Scientist: Our target is a BPM/SPOP BACK domain-containing protein from Cricetidae, possibly just one domain of it: MADAVLAAADKYGLERLKVMCERALCMDLSVENAAHTLFLADLHSAVQLKTQAMDFITARASEVFQTSTWKTVVDSYPHLVNEVCVSLASAQCPFLEPPLKRLKRS

The starting binder is this 117-residue nanobody: QVQLQESGGGLVQAGGSLRLSCAASGSTDSISIYGWYRQAPGKQRELVAVIHYDRTRYADSVKGRFTISRDNAKNTVYLQMDSLRPEDTAVYYCNAHLSYNFGEQYWGQGTQVTVSS

This is the structural model for those sequences.
Amino acid sequence: MADAVLAAADKYGLERLKVMCERALCMDLSVENAAHTLFLADLHSAVQLKTQAMDFITARASEVFQTSTWKTVVDSYPHLVNEVCVSLASAQCPFLEPPLKRLKRS
Amino acid sequence: QVQLQESGGGLVQAGGSLRLSCAASGSTDSISIYGWYRQAPGKQRELVAVIHYDRTRYADSVKGRFTISRDNAKNTVYLQMDSLRPEDTAVYYCNAHLSYNFGEQYWGQGTQVTVSS
């Protein structure tokens, strides 16, 4: 429902309504919907929502990357994958540090 | 459950036009996003166009020549292909996403478009 209102606000240039929709979608961000929210924000030029969705994805990348919604982005919208990778590099992802690895042999 | 059926493919001479249709059936109330993809022999599948309400995005290679549109009353999405070139030859696939579950997507079986010189 909020995605339909965002699309209408974008179409008719209703800037105050658009900001209200962005705020509502931002408050509803979750691991399961973050990739979808990023797609909608990018498509409808919802700059504030896009920033918040990128921040959310960057902060919880290991969880978001396991979702089927992220797989959809990888398969269908690779330009957004590039943007997320740039965001991760800027945030100094913890995975850049080598883990201390201990393996047991049976 | 959603099923997608493409039609309108065929053989056309370069410079010609085709209109592809994709009819959606089943639980279509929640479809919010439609897309067209294509795959030429030996190449990866690529996005051609996507539509969500009144916003569209096109691959650079087709901008100005292809137009995506939808008819919500018929649950049908169209791809109008004008000024066709031999490099547009591919199998064209319809794709749909649900509005409340972006990870749930559906694909058609594809329709062949062949553009002869």
């Amino acid at each position: 429902m909020a995605d339909a209102v965002l699309a209408a606000a974008d179409k008719y240039g209703l800037e105050r309504l658009k900001v209200m929709c962005e705020r509502a979608l931002c408050m509803d961000l979750s691991v399961e919907n973050a990739a979808h929210t990023l797609f909608l924000a990018d498509l409808h030029s919802a700059v504030q929502l896009k920033t918040q969705a990128m921040d959310f994805i960057t902060a919880r990348a290991s969880e978001v990357f396991q979702t089927s919604t992220w797989k959809t982005v990888v398969d269908s919208y690779p330009h957004l994958v590039n943007e997320v990778c740039v965001s991760l590099a800027s945030a100094q992802c913890p995975f850049l540090e080598p883990p201390l690895k201990r393996l047991k042999r049976s | 459950q959603v099923q997608l059926q493409e039609s309108g493919g065929g053989l056309v001479q370069a410079g010609g036009s085709l209109r592809l249709s994709c009819a959606a059936s089943g639980s279509t109330d929640s479809i919010s996003i439609y897309g067209w993809y294509r795959q030429a022999p030996g190449k990866q599948r690529e996005l051609v166009a996507v539509i969500h309400y009144d916003r569209t995005r096109y691959a650079d290679s087709v901008k100005g020549r292809f137009t995506i549109s939808r008819d919500n009353a018929k649950n049908t999405v169209y791809l109008q292909m004008d000024s066709l070139r031999p490099e547009d030859t591919a199998v064209y696939y319809c794709n749909a996403h649900l509005s409340y579950n972006f990870g749930e997507q559906y694909w058609g079986q594809g329709t062949q478009v062949t553009v002869s010189s």

How does it sit?

Colleague: It lies across a mostly helical surface. Every structure and outcome here comes from computation, with no affinity measured. Numbering is sequential along each chain, rather than by an antibody scheme.

In CDR2, His52 rests against the target's Leu40, Leu43 and His44, hydrogen-bonding to the last. Binder Tyr53 covers target Ala4 and Ala7, and binder Asp54 meets target Lys11. Binder Arg55 and Arg57 form salt bridges with target Asp10 and Asp42, respectively. In CDR3, Phe102 lies among the target's His36, Phe39, Thr69, Thr72 and Tyr77. CDR1's Ile33 also meets that Phe39, and framework Tyr37 hydrogen-bonds to target Ser76.

Scientist: Each step swaps binder residues in the parent sequence, our best design so far. Should S32G with N101D bind worse than the start?

Colleague: No, it should bind about the same. Ser32 in CDR1 only grazes target Asp3, and glycine gives that up. Position 101 in CDR3 has no lasting contact as either residue, so little changes and the parent sequence stays.

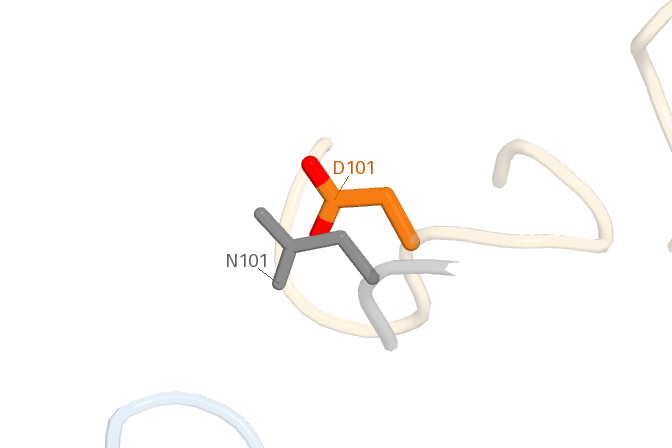
Close-up of N101D, old side chain gray and new one orange, with no target residue (blue in these views) near enough to draw. Dashes in these pictures mark polar contacts in a single prediction; some don't hold up in repeat predictions, and the text doesn't count them.

Scientist: Does H52Y cost us anything?

Colleague: Yes, some predicted binding is lost. Histidine fits against the target's Leu40, Leu43 and His44, while the tyrosine variant has no reliable placement. The larger ring may crowd that spot or miss the hydrogen bond to His44.

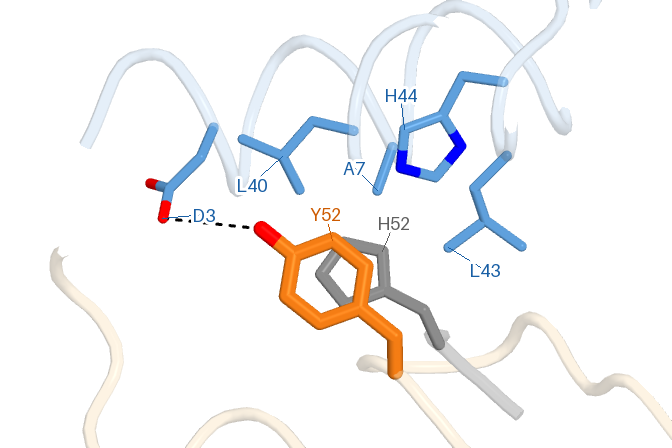
H52Y beside target Leu40, Leu43 and His44.

Scientist: Good or bad for binding: S32G, N101D and F102I together?

Colleague: Good, by prediction, and this becomes the parent sequence. Ile102 keeps the target's Phe39, Thr72 and Tyr77, trading His36 and Thr69 for Val73. Gly32 makes no steady contact, and Asp101 skims target His36 and Phe39. The first two swaps were neutral as a pair, so F102I appears to make the difference. A compact, branched side chain may suit this hydrophobic patch, enough to offset CDR2 losing target Leu40 and Ala4.

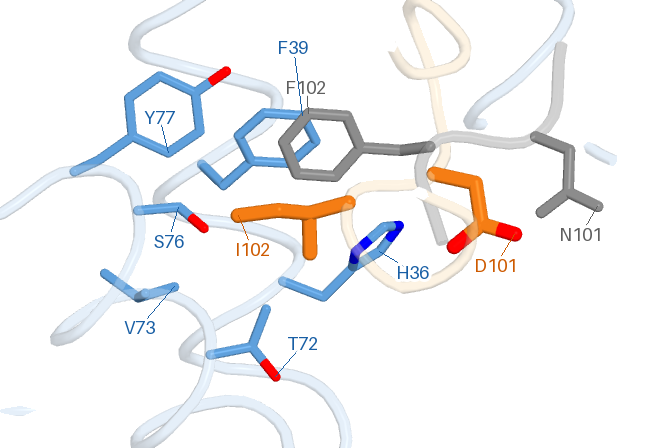
F102I and N101D near target Phe39, Thr72, Val73 and Tyr77, with the old binder laid onto the new pose.

Scientist: Should D101E bind worse than this new parent sequence?

Colleague: Yes, it is predicted to be far worse. Asp101 only brushes the target's His36 and Phe39, yet with glutamate no convincing complex emerges. The charge is unchanged, so length may matter, but such light contacts don't explain the size of the drop.

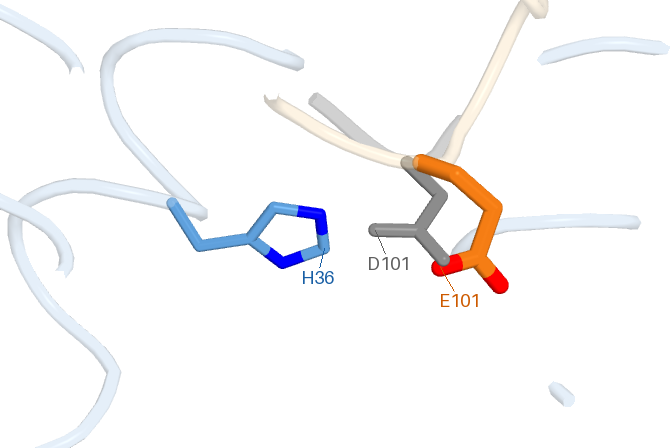
D101E next to target His36.

Scientist: Do D29R and Y100Q cost us any binding?

Colleague: No cost is predicted, though no gain either, so we keep neither. Position 29 in CDR1 stays clear of the target. Binder Tyr100 lies against target Asp3, Ala4 and Ala7, with a backbone hydrogen bond to His36, whereas glutamine just skims Asp3 and His36. The ring seems dispensable here.

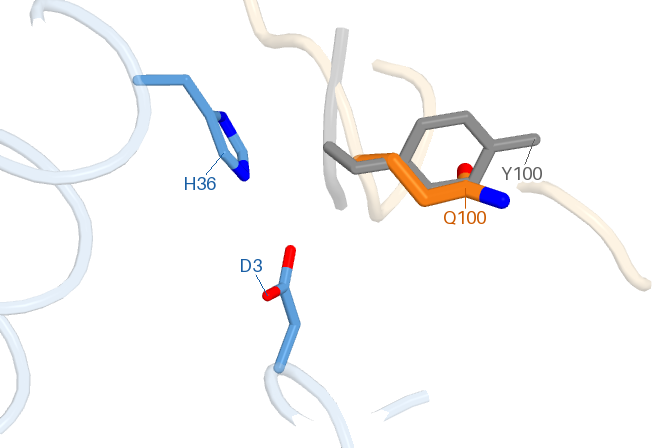
Y100Q near target Asp3 and His36, with the old binder overlaid on the new pose.

Scientist: Is Y53K good or bad?

Colleague: Very bad for predicted binding. In this parent sequence, Tyr53 leans on target Lys11, and the lysine variant finds no dependable pose. Bringing two positive charges together is a plausible cause.

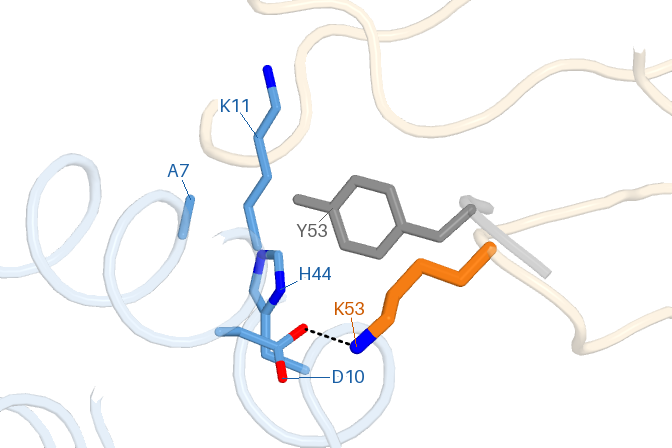
Y53K among target Ala7, Asp10, Lys11 and His44.

Scientist: Would you expect D29E with I33R to bind worse?

Colleague: Yes, much worse, and the model cannot place it with confidence. Binder Asp29 has no steady contact, while Ile33 sits against the target's Phe39 and Leu43. Burying arginine's charge there could be costly, although neither swap is tested alone.

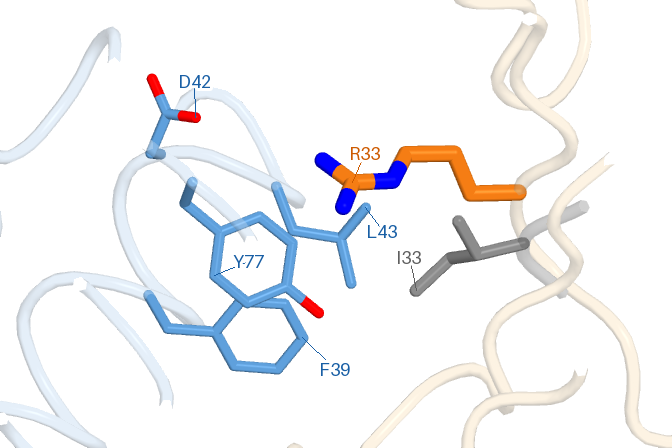
I33R near target Phe39, Asp42, Leu43 and Tyr77.

Scientist: Do we pay anything for Y53Q, Y100D and I102M?

Colleague: Yes, a large predicted loss, with no trustworthy pose. Three contacts change at once: binder Tyr53 with target Lys11, binder Tyr100 with the helix around target Ala4, and binder Ile102 with the patch around target Phe39. The new aspartate might repel target Asp3, but the blame can't be divided.

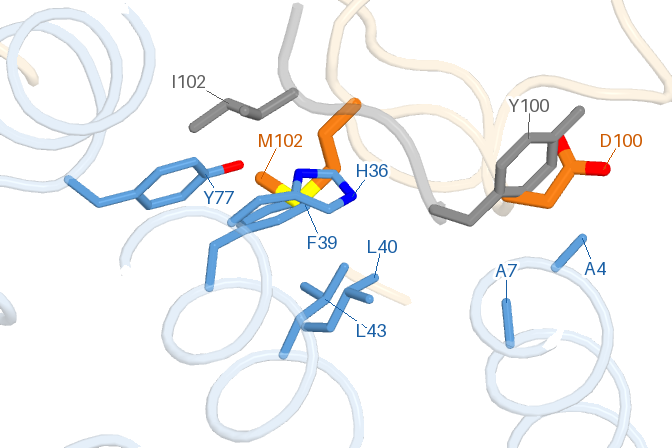
I102M and Y100D near target Ala4, His36, Phe39 and Tyr77, with the variant laid onto the earlier pose.

Scientist: Good or bad: S99R with I102F?

Colleague: Bad, by a wide predicted margin. In CDR3, Ser99 makes a backbone hydrogen bond to target His44, and Ile102 fills the hydrophobic patch. Both swaps add bulk, and the binder no longer settles clearly. Phenylalanine gave a workable pose in the starting design, so its return alone is an incomplete explanation.

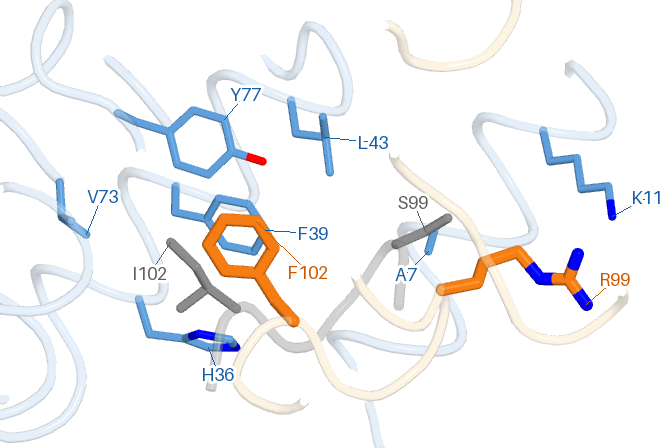
I102F and S99R near target Lys11, Phe39, Val73 and Tyr77, with the variant placed on the earlier pose.

Scientist: Should Y53G with D101N bind worse than the parent sequence?

Colleague: No, about the same is expected, and the parent sequence stands. Gly53 leaves target Lys11 and just reaches Ala7, while Asn101 brushes target His36 and Thr69. Binder His97 and Ile102 lose hold of target Tyr77. Apparently neither the ring at 53 nor the charge at 101 is essential.

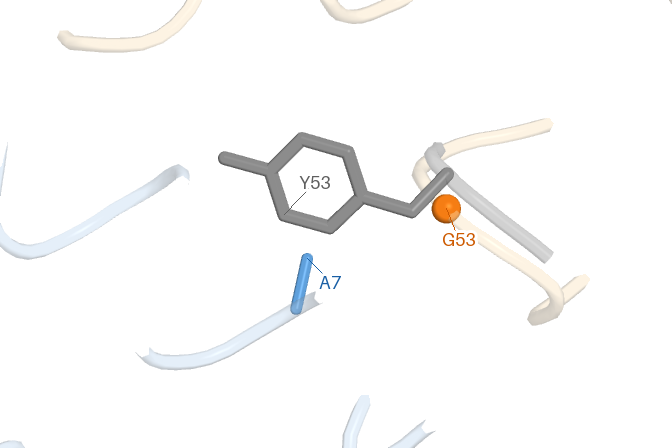
Y53G near target Ala7, with the old binder superimposed on the new pose.

Scientist: Do V50L, Y53M and R57A cost us anything?

Colleague: Yes, predicted binding falls sharply. All three are in CDR2, where Val50 grazes target Tyr77, Tyr53 meets target Lys11, and Arg57 now lies against target His79. The variant's position is too uncertain to show which change matters.

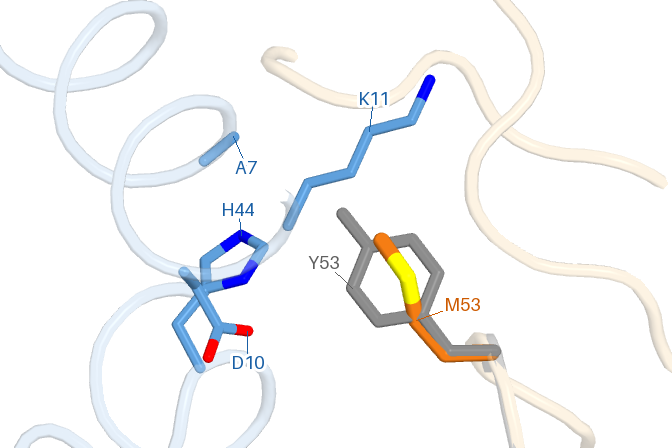
Y53M near target Ala7, Asp10, Lys11 and His44, with the variant laid onto the earlier pose.

Scientist: Good or bad: S99R by itself?

Colleague: Very good in the prediction, so it joins the parent sequence. Serine's backbone bond to target His44 gives way to one with His36, and arginine forms a salt bridge with target Asp3. A long, positive side chain seems well matched to that acid.

CDR2 also regains target Leu40 and Ala4, and its Asp54 forms a salt bridge with target Lys11, though binder His97 and Ile102 let go of target Tyr77. This suggests the earlier pair suffered from I102F, or from the combination.

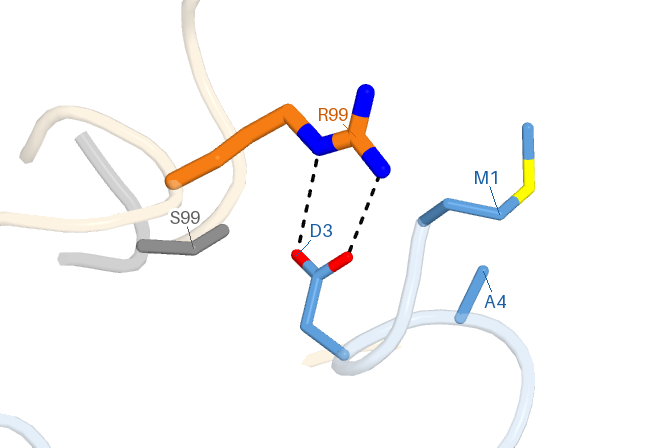
S99R near target Met1, Asp3 and Ala4, with the old binder laid onto the new pose.

Scientist: Should V50W with Y100F bind worse than that?

Colleague: Yes, it should be far worse, and no credible pose appears. Binder Val50 lightly touches the target's Phe39 and Tyr77, where tryptophan may not fit. Binder Tyr100 now hydrogen-bonds to target Asp3 and the Met1 backbone, and phenylalanine lacks its hydroxyl. Either swap could contribute.

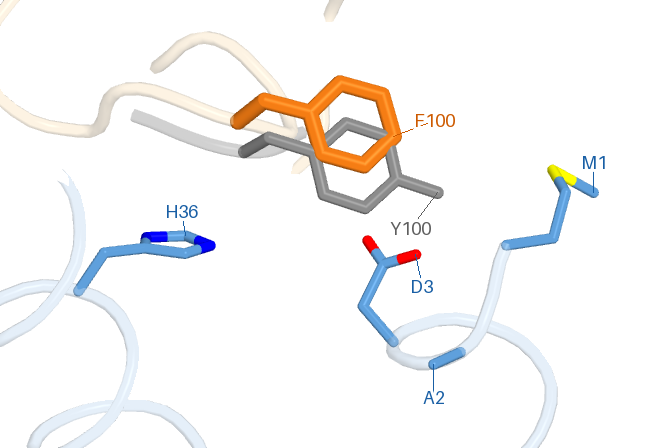
Y100F beside target Met1, Ala2, Asp3 and His36.

Scientist: Is there a cost to T56A with L98G?

Colleague: No, the pair gains predicted binding, and both carry forward. In CDR2, Ala56 drops threonine's faint contact with target Leu43. In CDR3, Gly98 grazes target His36 just as leucine does. Binder His97 recovers its hydrogen bond to target Tyr77, while binder Arg57 and Tyr100 lose theirs. Glycine might let the loop relax, but the contacts don't explain the gain or single out either swap.

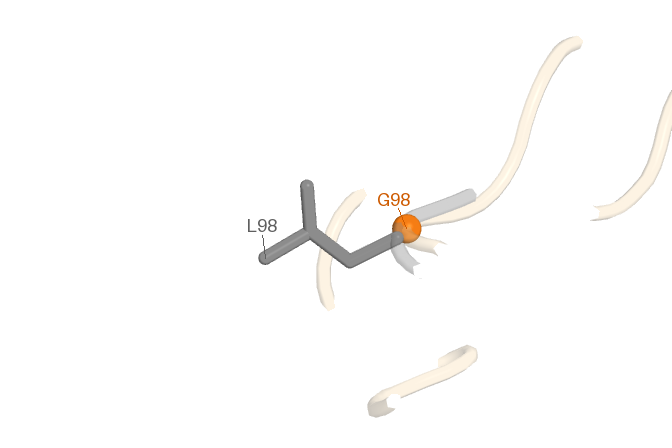
L98G, with no target residue close enough to draw.

Scientist: Good or bad: I33L with I102S?

Colleague: Bad, with a large predicted drop and a shifted pose. Leu33 keeps target Phe39 and adds His36. By now Ile102 contacts the target's His36, Phe39, Thr69, Thr72 and Tyr77, with backbone hydrogen bonds to His36 and Thr72. Serine leaves all that and only skims target Glu32 and Asn33. Losing a hydrophobic anchor is the likelier cause, though the swaps come together.

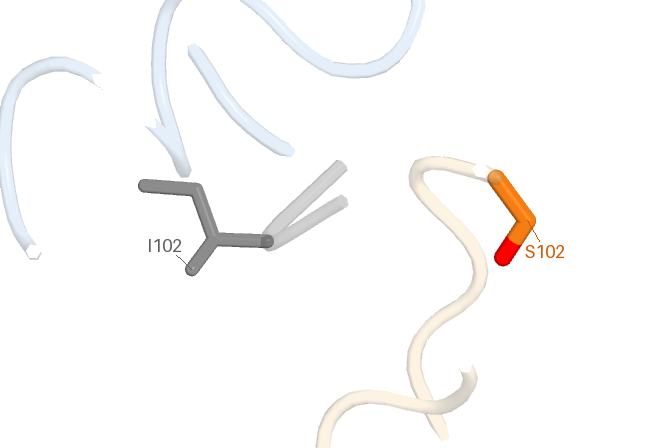
I102S, with the old binder laid onto the new pose and no target residue near enough to draw.

Scientist: Should Y100F with I102L bind worse than the parent sequence?

Colleague: Yes, it is predicted to be worse. Phe100 keeps tyrosine's light contacts with target Met1, Asp3 and His36. Leu102 holds most of the patch but loses target Tyr77 and the backbone bond to Thr72, and binder His97 loses its bond to that tyrosine. This hints that branching matters at 102, without clearing Y100F.

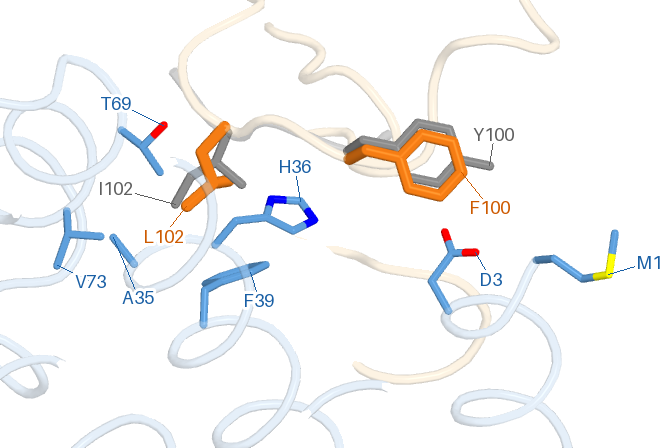
I102L and Y100F near target Asp3, His36, Phe39 and Thr69.

Scientist: Does I102A cost us anything?

Colleague: Yes, a great deal of predicted binding. Of isoleucine's partners, alanine retains only target Thr69, and both backbone hydrogen bonds disappear. This swap stands alone, so it is the clearest sign that the patch needs more than a methyl group to fill it.

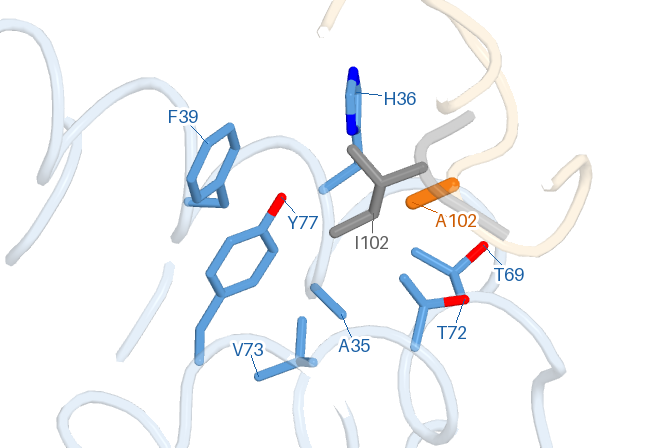
I102A among target His36, Phe39, Thr69, Thr72 and Tyr77.

Scientist: Good or bad: I33A with H52S?

Colleague: Predicted to be very bad, with the binder's placement left uncertain. Ile33 covers target Phe39, and His52 covers target Leu40, Leu43 and His44. Shrinking both probably leaves the middle of that helix unsupported, though their shares are unknown.

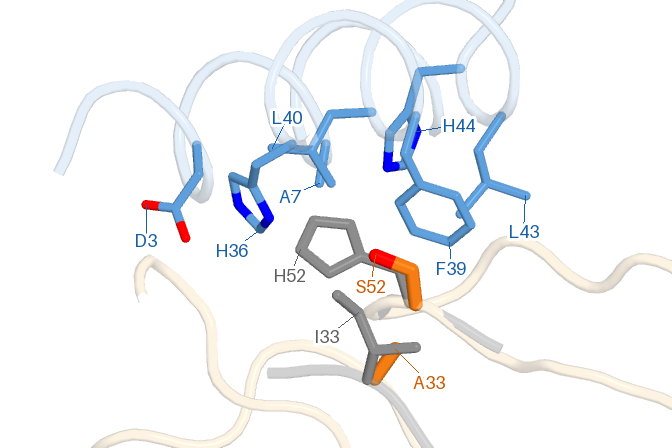
H52S and I33A near target Phe39, Leu40, Leu43 and His44, with the variant laid onto the earlier pose.

Scientist: Should R55M, R99L and I102R together bind worse?

Colleague: Yes, far worse in the prediction. Met55 stays beside target Asp10 and Leu99 grazes target Asp3, but neither can form arginine's salt bridge. Arg102 brings charge to the hydrophobic patch and merely brushes target His36 and Thr69. New framework bonds to the target's backbone at Asp75 and Ser76 don't compensate, and no single swap can be blamed.

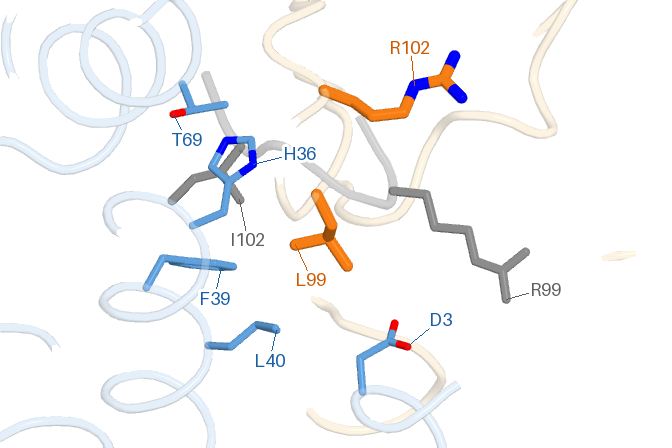
I102R and R99L near target Asp3, His36, Phe39 and Thr69, with the old binder overlaid on the new pose.

Scientist: Which design comes out best overall?

Colleague: The one carrying S32G, T56A, L98G, S99R, N101D and F102I, which has a confidently modelled interface and is predicted to bind far better than the start: QVQLQESGGGLVQAGGSLRLSCAASGSTDSIGIYGWYRQAPGKQRELVAVIHYDRARYADSVKGRFTISRDNAKNTVYLQMDSLRPEDTAVYYCNAHGRYDIGEQYWGQGTQVTVSS

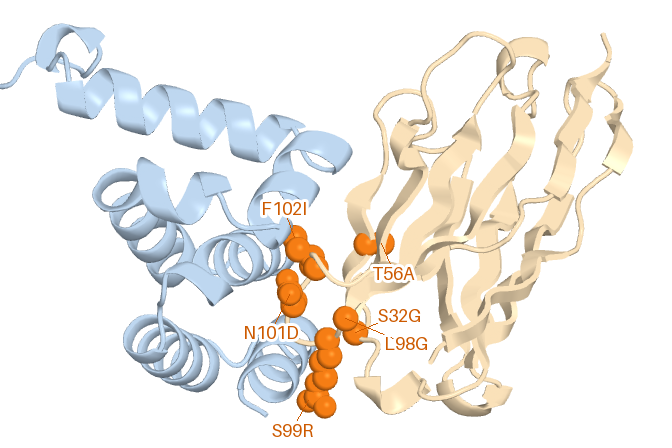
The whole final complex, target pale blue and binder pale orange, with side chains that differ from the start as orange spheres.

Scientist: So what does this target want from a binder?

Colleague: The predictions favor a branched hydrophobic anchor at binder position 102, with isoleucine the best tried, set among the target's His36, Phe39, Thr69, Thr72 and Tyr77. They also favor arginine at 99, paired with target Asp3.

Around those, the best design keeps Ile33 against target Phe39 and His52 bonded to target His44. Its Asp54 and Arg55 complement the target's Lys11 and Asp10. Its Tyr37, His97 and Asp101 hydrogen-bond to target Ser76, Tyr77 and Thr69, respectively, though not all of these contacts are tested individually. Small residues at 56 and 98 help as a pair.

The predictions argue against alanine at 102, tyrosine at 52, lysine at 53 and glutamate at 101. On weaker evidence from combined swaps, they also discourage polar or charged residues at 102, charge at 33, extra bulk at 50, and giving up the two arginine salt bridges.